# Supplementary note: interface mutations in a minibinder against a BamE-domain protein

## The target and its site

The target is an outer membrane protein assembly factor BamE domain-containing protein from Pseudomonadota. BamE is a lipoprotein of the machinery that folds β-barrel proteins into the bacterial outer membrane.

Target sequence: MKKVCITGLICLLQACANVGKTFESGNIFQIESGKTTREQVQQLFGPPWRRGLENGLVTWTYAHYQYSAFNPLRSEDLFIKFDDNGVVKSYTYNTSEDSLPHRSE

The site combines a short helix carrying S25, I28 and F29, a loop from I31 to K35, and a strand running from K89 to E97. F29, Y91 and Y93 give it an aromatic, largely nonpolar character, while E32, E76 and E97 add acidic spots and K35 and K89 basic ones.

The binder is an 88-residue minibinder. Its N-terminal loop lies by the target's loop, helices 1 and 4 cover F29, and its C-terminal strand pairs with the target's strand.

Starting binder sequence: SFSFNKFFKEVVKIIREKGEEEALKYIAKEFLKNFEISKDLLNAILESIAEAMEEIKQLSEEEAIKRLNKIMLETVKKENGRFTVKNQ

The two are predicted to dock like this:
């Protein structure tokens, strides 16, 4: 564990991690609430990163989070709630960049 | 139901028939009606569309709709934004 501890710390600071999977965020504009089906969502974005339930209704999440010690955390996610017929009821798009040292307030 | 393509098609029509001020009013009204969205993000979107208005006026309907969609998405990303398209 000679220099490995110091080198290990430097390597951790340089590590890049990705959680989730990129998705075509531009395809959000092809979603028509009240009409777009779950099958059509899969054609637009591929299989969801996570499936769930909210108040008994199916939900799908598309998410991509990128972390690096030298770059801001970048995130985007698309959360889609389907009605009982498998049609999009609502969706939320969220994007953020955790770049406080470089942002103007 | 809400569709961005149908919405921006109406925006382009309003720009051509009534001008940019009426188009911006329509956008603000429909966003508040159909979306959960912060006022700051809504204002940033309106400003971005207004800045591109002369370009949008010179595009075909199809290209104007594509540009409006692009402006919307790019502005949301730039602002670290969030919006929800609500039921109905």
């Amino acid at each position: 564990m000679k220099k490995v501890c110091i080198t290990g710390l430097i390597c951790l600071l340089q590590a890049c991690a990705n959680v989730g999977k990129t998705f075509e965020s531009g395809n959000i504009f092809q979603i028509e609430s009240g009409k777009t089906t779950r099958e059509q969502v899969q054609q637009l974005f591929g299989p969801p990163w996570r499936r769930g339930l909210e108040n008994g209704l199916v939900t799908w999440t598309y998410a991509h989070y990128q972390y690096s010690a030298f770059n801001p955390l970048r995130s985007e996610d698309l959360f889609i709630k389907f009605d009982d017929n498998g049609v999009v009821k609502s969706y939320t798009y969220n994007t953020s960049e955790d770049s406080l040292p470089h942002r103007s307030e | 139901s809400f569709s961005f393509n149908k919405f921006f098609k109406e925006v382009v029509k309003i720009i051509r028939e009534k001008g940019e001020e009426e188009a911006l009013k329509y956008i603000a009204k429909e966003f508040l009606k159909n979306f959960e969205i912060s006022k700051d993000l809504l204002n940033a979107i309106l400003e971005s569309i207004a800045e591109a208005m002369e370009e949008i006026k010179q595009l075909s309907e199809e290209e104007a709709i594509k540009r409006l969609n692009k402006i919307m998405l790019e502005t949301v990303k730039k602002e670290n934004g969030r919006f929800t398209v609500k039921n109905q």

The structures and binding effects described here are best taken as a prediction model's reasonable guesses; none of them has been measured. Each candidate is compared with the running best, which changes only when a candidate is predicted to be better.

## Helix 2, the N-terminal loop and the face of helix 4

The first candidate carries L32→K, in helix 2 of the binder. L32 has no steady contact with the target. Versus the running best, here the starting design, the L32→K variant is probably the stronger binder, and the mutation is carried forward. K32 makes no steady target contact either, so the contacts do not explain the gain.

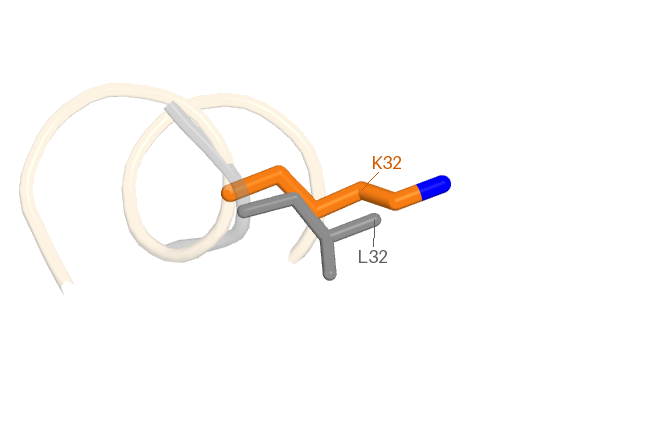
Close-up of L32→K, with the old side chain gray and the new one orange; target residues would be blue, but none is close enough to be drawn. Each close-up shows one of several predicted models, with close polar atoms joined by dashes; the text goes by what most predictions agree on, which may be fewer bonds.

The next candidate combines F2→M, K6→R and N87→L. F2, in the N-terminal loop, makes two backbone hydrogen bonds with the target's S33; K6, in helix 1, forms a salt bridge with E32 while sitting near the like-charged K35; N87, in the strand, pairs through its backbone with K89. Checked in silico, the trio looks like a binder downgrade and is not adopted. M2 keeps only one of the bonds to S33, R6 keeps the salt bridge, and L87 keeps its pairing and adds packing on S33 and G34. The lost backbone bond may matter, but the three mutations cannot be separated here.

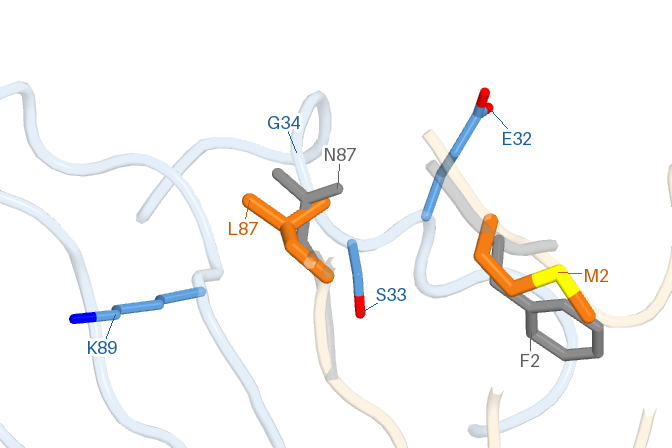
Close-up of F2→M and N87→L, with target residues E32, S33, G34 and K89.

M72→D changes a helix 4 residue whose side chain packs on the target's F29. The interface with the target after M72→D is plausibly much less stable, and methionine stays. The model no longer places D72 confidently against the target. A likely reason is that a charged acid is a poor partner for a nonpolar aromatic ring.

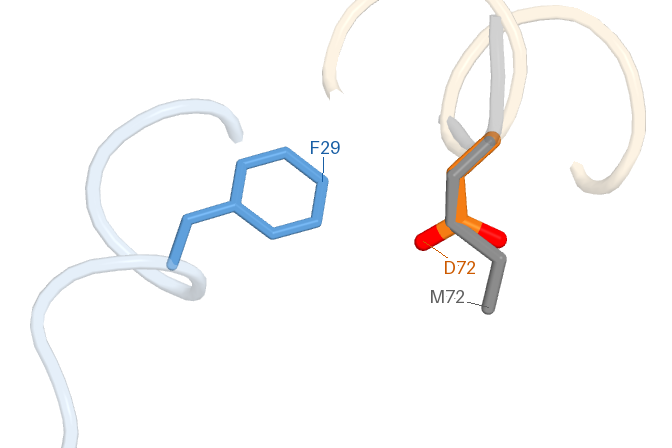
Close-up of M72→D, laid onto the earlier design's pose, with target residue F29.

L73→V shortens the neighboring side chain in helix 4, which touches S25, F29 and Y93 of the target. Now, when it comes to L73→V, predicted binding gets worse, so the running best keeps leucine. V73 still packs on F29 but loses S25 and Y93, probably because valine is too short to fill the same space.

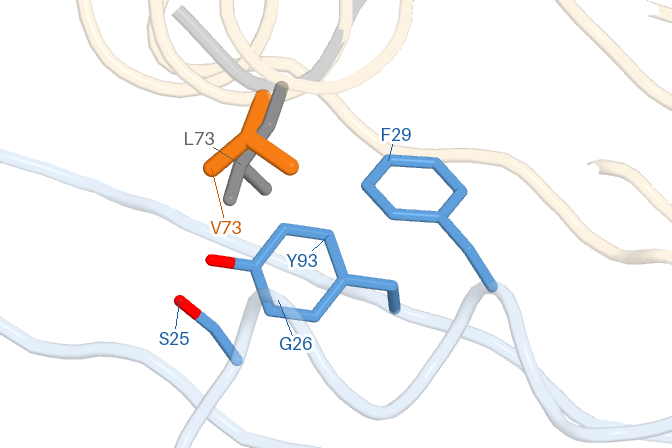
Close-up of L73→V, with target residues S25, G26, F29 and Y93.

F2→H returns to the N-terminal loop, where F2 holds S33 through two backbone hydrogen bonds. F2→H is worth a look, because it is predicted to impair binding to the target; it is set aside. Both bonds disappear, H2 has only glancing contact with I31, E32 and S33, and T84 in the strand loses its packing on T92. Histidine is more polar than phenylalanine and may settle less well here.

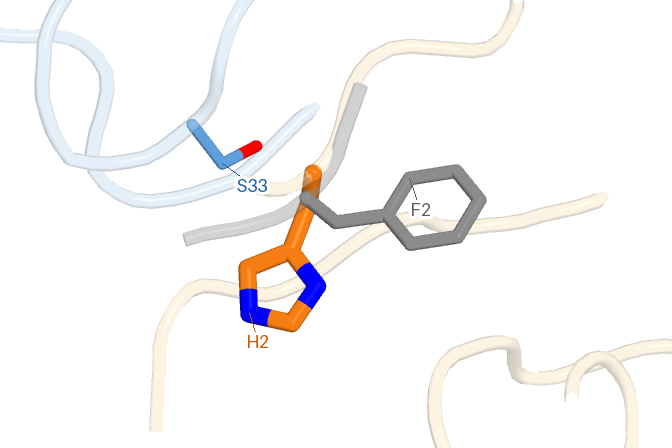
Close-up of F2→H, with target residue S33.

## Helix 4, the turn after it and the first residue

The next candidate combines N69→Q, V76→T and N80→G. N69 packs on F29 and V76 on Y93, both from helix 4; N80, in the following turn, packs on S96 and hydrogen-bonds to the backbone of E97. Versus the running best, the triple variant is probably an equally good binder, and it is not carried forward. Q69 and T76 keep their partners, while G80 only grazes T95, S96 and E97. F83 gains contact with I28, and S1 loses a hydrogen bond to E32. Glycine has no side chain with which to replace N80's bond, but gains and losses may be offsetting one another.

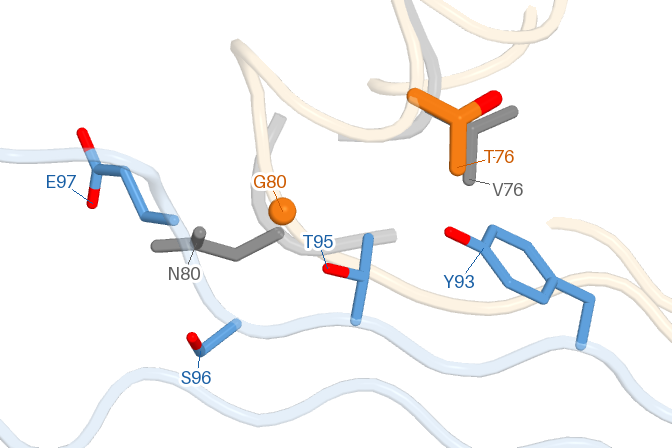
Close-up of V76→T and N80→G, with target residues Y93, T95, S96 and E97.

S1→L alters the first residue, which hydrogen-bonds to the target's E32. Checked in silico, S1→L looks like a binder downgrade, and serine is retained. L1 packs on K35 instead, F2 loses one of its backbone bonds to S33, and K6 loses its salt bridge with E32. The likely cost is that acidic E32 gives up polar partners while a nonpolar side chain takes a place beside a lysine.

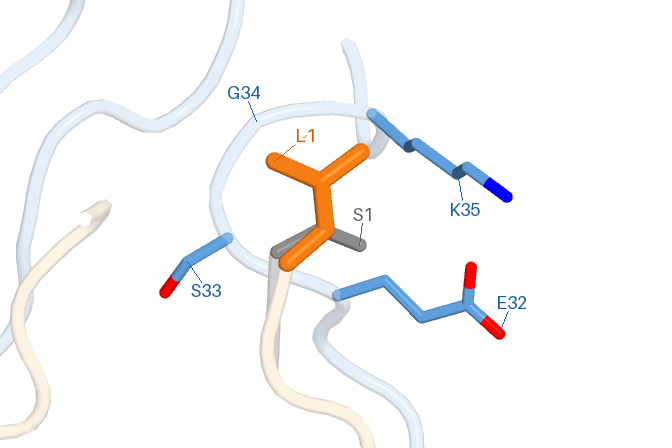
Close-up of S1→L, with target residues E32, S33, G34 and K35.

K77→Y replaces a helix 4 lysine that hydrogen-bonds to S25 and packs on T95. The interface with the target after K77→Y is plausibly less stable, and lysine stays. Y77 packs on T95 and on the target's R74, and N80 gains a hydrogen bond to R74, but the bond to S25 is gone, as is L73's contact with S25. The bulkier, uncharged ring probably does not make up for what the lysine provides.

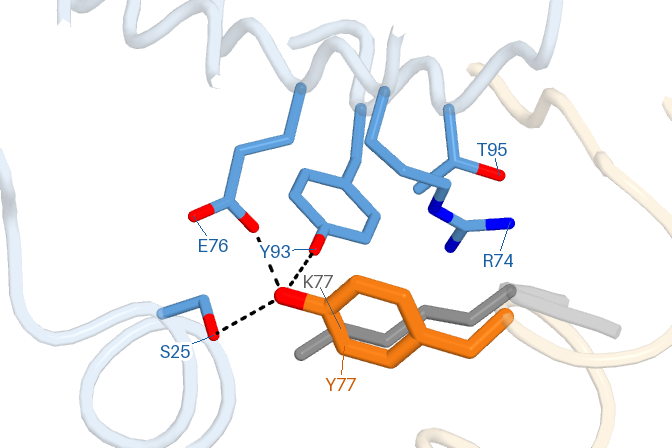
Close-up of K77→Y, with target residues S25, R74, E76, Y93 and T95.

## The pairing strand, its lead-in glycine and L73

F83→M changes a strand residue that pairs with Y93 through its backbone and packs on the same tyrosine with its ring. Now, when it comes to F83→M, predicted binding gets much worse, and the mutation is dropped. The backbone pairing survives but the packing on Y93 does not. The loss of an aromatic partner for the tyrosine is a reasonable explanation.

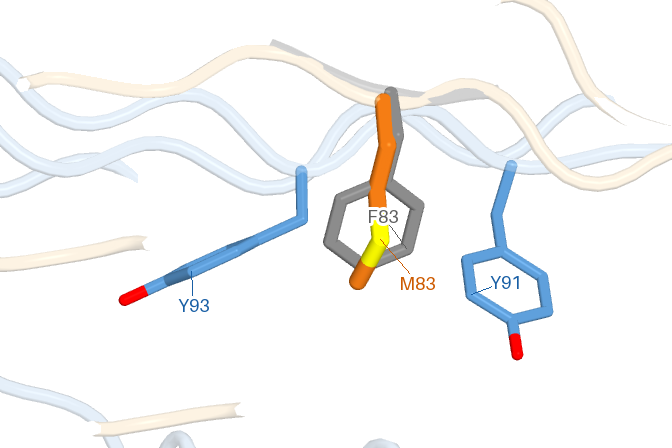
Close-up of F83→M, with target residues Y91 and Y93.

L73→R revisits the leucine that touches S25, F29 and Y93. L73→R is worth a look, because it is predicted to impair binding to the target severely; leucine remains. R73 keeps only F29, the same contact that V73 keeps, yet the predicted loss is larger. The arginine's charge, unwelcome in a nonpolar pocket, is the likely difference.

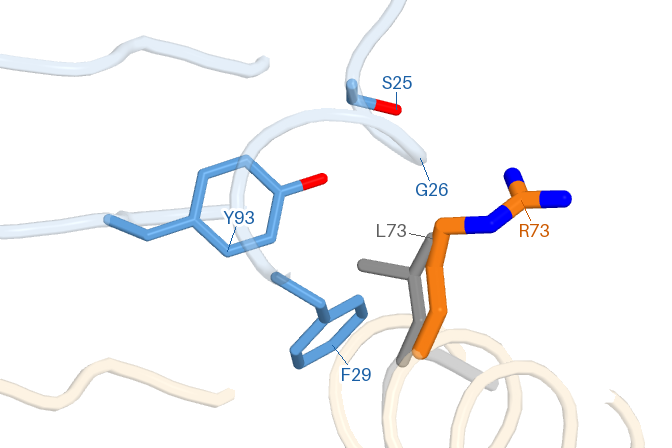
Close-up of L73→R, with target residues S25, G26, F29 and Y93.

F83→I tries a branched nonpolar side chain where the phenylalanine pairs with and packs on Y93. Versus the running best, the F83→I variant is probably the weaker binder, and it is not adopted. As with methionine, the backbone pairing persists and the packing on Y93 is lost; L73 also loses S25. Being nonpolar is apparently not enough here, which again suggests a role for the aromatic ring.

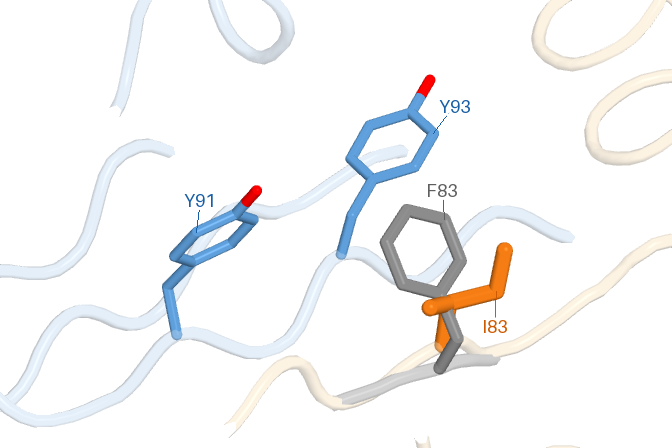
Close-up of F83→I, with target residues Y91 and Y93.

G81→Q adds a side chain to the glycine leading into the strand, whose backbone pairs with the target's T95. Checked in silico, G81→Q looks like a severe binder downgrade, so glycine stays. The model finds no dependable placement for Q81. A long side chain probably does not fit where glycine has none.

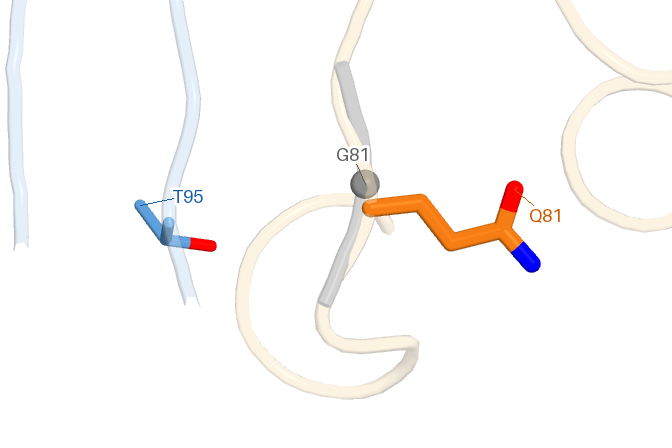
Close-up of G81→Q, with target residue T95.

The next candidate joins F2→L, K6→R and G81→S. In the running best, F2 makes its two backbone bonds to S33, K6 its salt bridge with E32, and G81 its backbone pairing with T95. The interface with the target after these three mutations is plausibly far less stable, and none is kept. None of the new residues is placed with confidence. The added side chain at position 81 is a suspect, given the glutamine result, but serine has not been tested alone.

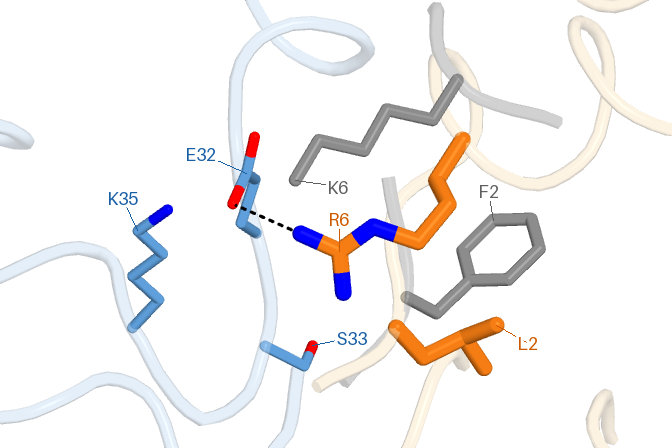
Close-up of F2→L and K6→R, with target residues E32, S33 and K35.

## Helix 4, the strand and helix 1

N69→Q is now tested alone, at the helix 4 position that packs on F29. Now, when it comes to N69→Q, predicted binding gets better, and glutamine joins L32→K in the running best. Q69 still packs on F29, F4 gains contact with Y91, and S1 loses its hydrogen bond to E32. Glutamine keeps asparagine's amide on a longer side chain, which may suit the spot, though the contacts explain the gain only in part.

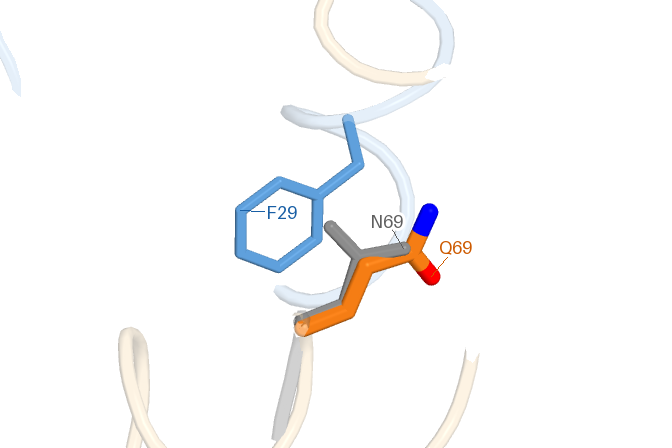
Close-up of N69→Q, with target residue F29.

T84→I alters a strand residue that both hydrogen-bonds to and packs on the target's T92. T84→I is worth a look, because it is predicted to impair binding to the target badly; threonine stays. I84 still packs on T92, but the hydrogen bond is lost. Isoleucine's side chain cannot form one, which is the likely reason.

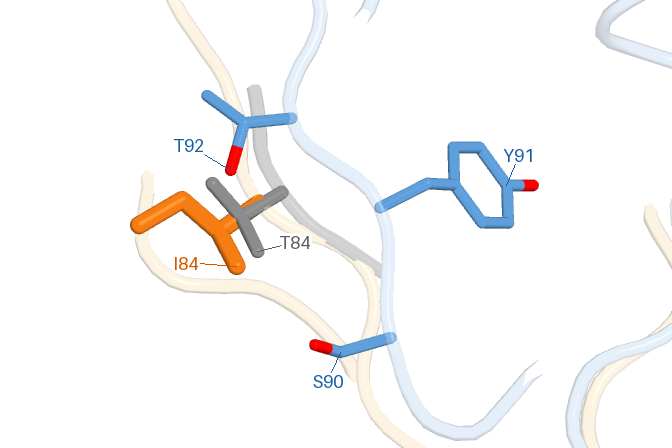
Close-up of T84→I, with target residues S90, Y91 and T92.

The next candidate combines S1→A, K77→R and F83→M. S1 only brushes S33, G34 and K35; K77 hydrogen-bonds to S25 and forms a salt bridge with E76; F83 pairs with and packs on Y93. Versus the running best, this variant is probably a much weaker binder, and it is rejected. R77 keeps both of its contacts and adds Y93 and T95, but M83 loses its packing, F2 loses both bonds to S33, and F4 loses Y91. F83→M alone is already predicted to be very harmful, so it may account for much of the loss; the other two mutations remain unjudged.

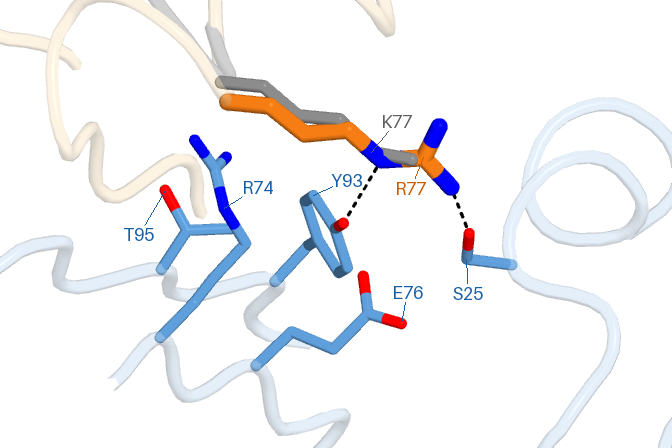
Close-up of K77→R, with target residues S25, R74, E76, Y93 and T95.

F4→L changes a helix 1 residue that packs on F29 and Y91. Checked in silico, F4→L looks like a wash, and phenylalanine is kept. L4 holds F29 but not Y91, and F2 loses one backbone bond to S33, while S1 gains contacts with E32 and K35. Leucine is also nonpolar, which may be enough for F29.

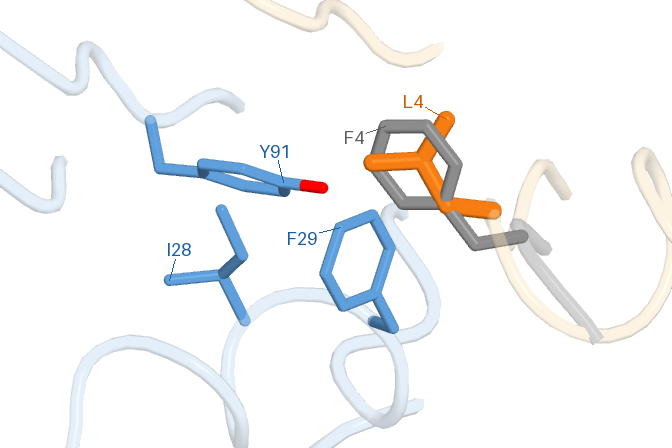
Close-up of F4→L, with target residues I28, F29 and Y91.

The next candidate combines N5→R in helix 1 with E21→K and F31→M in helix 2. N5 barely reaches F29, and the other two have no steady target contact. The interface with the target after this trio is plausibly more stable, and all three mutations are carried forward. R5 reaches F29 no better than N5, and K21 and M31 remain without target contacts. The contacts therefore do not explain the gain, and it cannot be assigned to any one mutation.

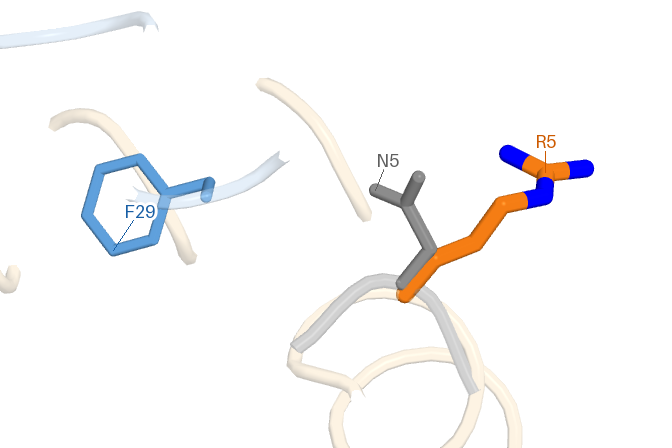
Close-up of N5→R, with target residue F29.

## The final complex

This last candidate is the overall best, predicted to bind far better than the starting design. It differs by N5→R, E21→K, F31→M, L32→K and N69→Q.

Final binder sequence: SFSFRKFFKEVVKIIREKGEKEALKYIAKEMKKNFEISKDLLNAILESIAEAMEEIKQLSEEEAIKRLQKIMLETVKKENGRFTVKNQ

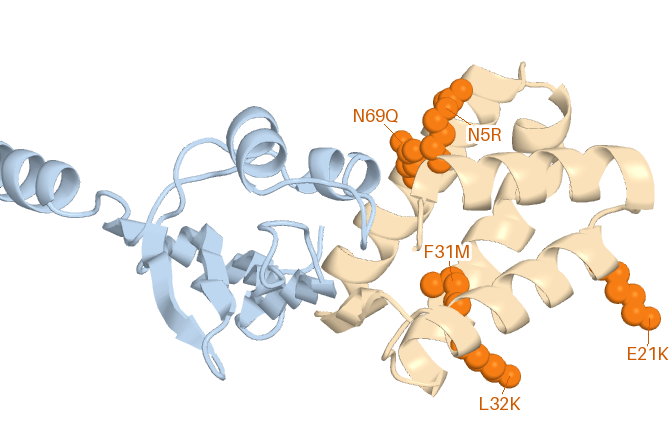
The whole final complex, target pale blue and binder pale orange, with the side chains that differ from the start shown as orange spheres.

## What this target wants from a binder

The predictions favor a nonpolar, well-fitted patch over F29 and Y93. Position 73 wants leucine: valine is predicted to be worse and arginine much worse. Position 72 favors methionine over an acid. Position 69 tolerates an amide and favors the longer glutamine, while position 4 accepts phenylalanine or leucine about equally.

Along the strand, position 83 wants an aromatic side chain against Y93, since neither methionine nor isoleucine is predicted to replace it. Position 84 wants threonine, which both packs on and hydrogen-bonds to T92. Position 81 favors glycine; glutamine is predicted to be very harmful, and serine is suspect but not isolated.

Near the target's loop, phenylalanine at position 2 is favored over histidine, while methionine and leucine have been seen only in mixed candidates. Lysine at 6 pairs with E32; arginine there has never been tested alone. A small polar residue at position 1 is favored over leucine, although its bond to E32 seems dispensable. Lysine at 77 is favored over tyrosine, with arginine unresolved.

What to avoid, on these predictions, is charge against F29 and Y93, bulk at the glycine, and loss of the ring at 83. Changes away from the contacts can also help, as L32→K suggests, but these models do not show why.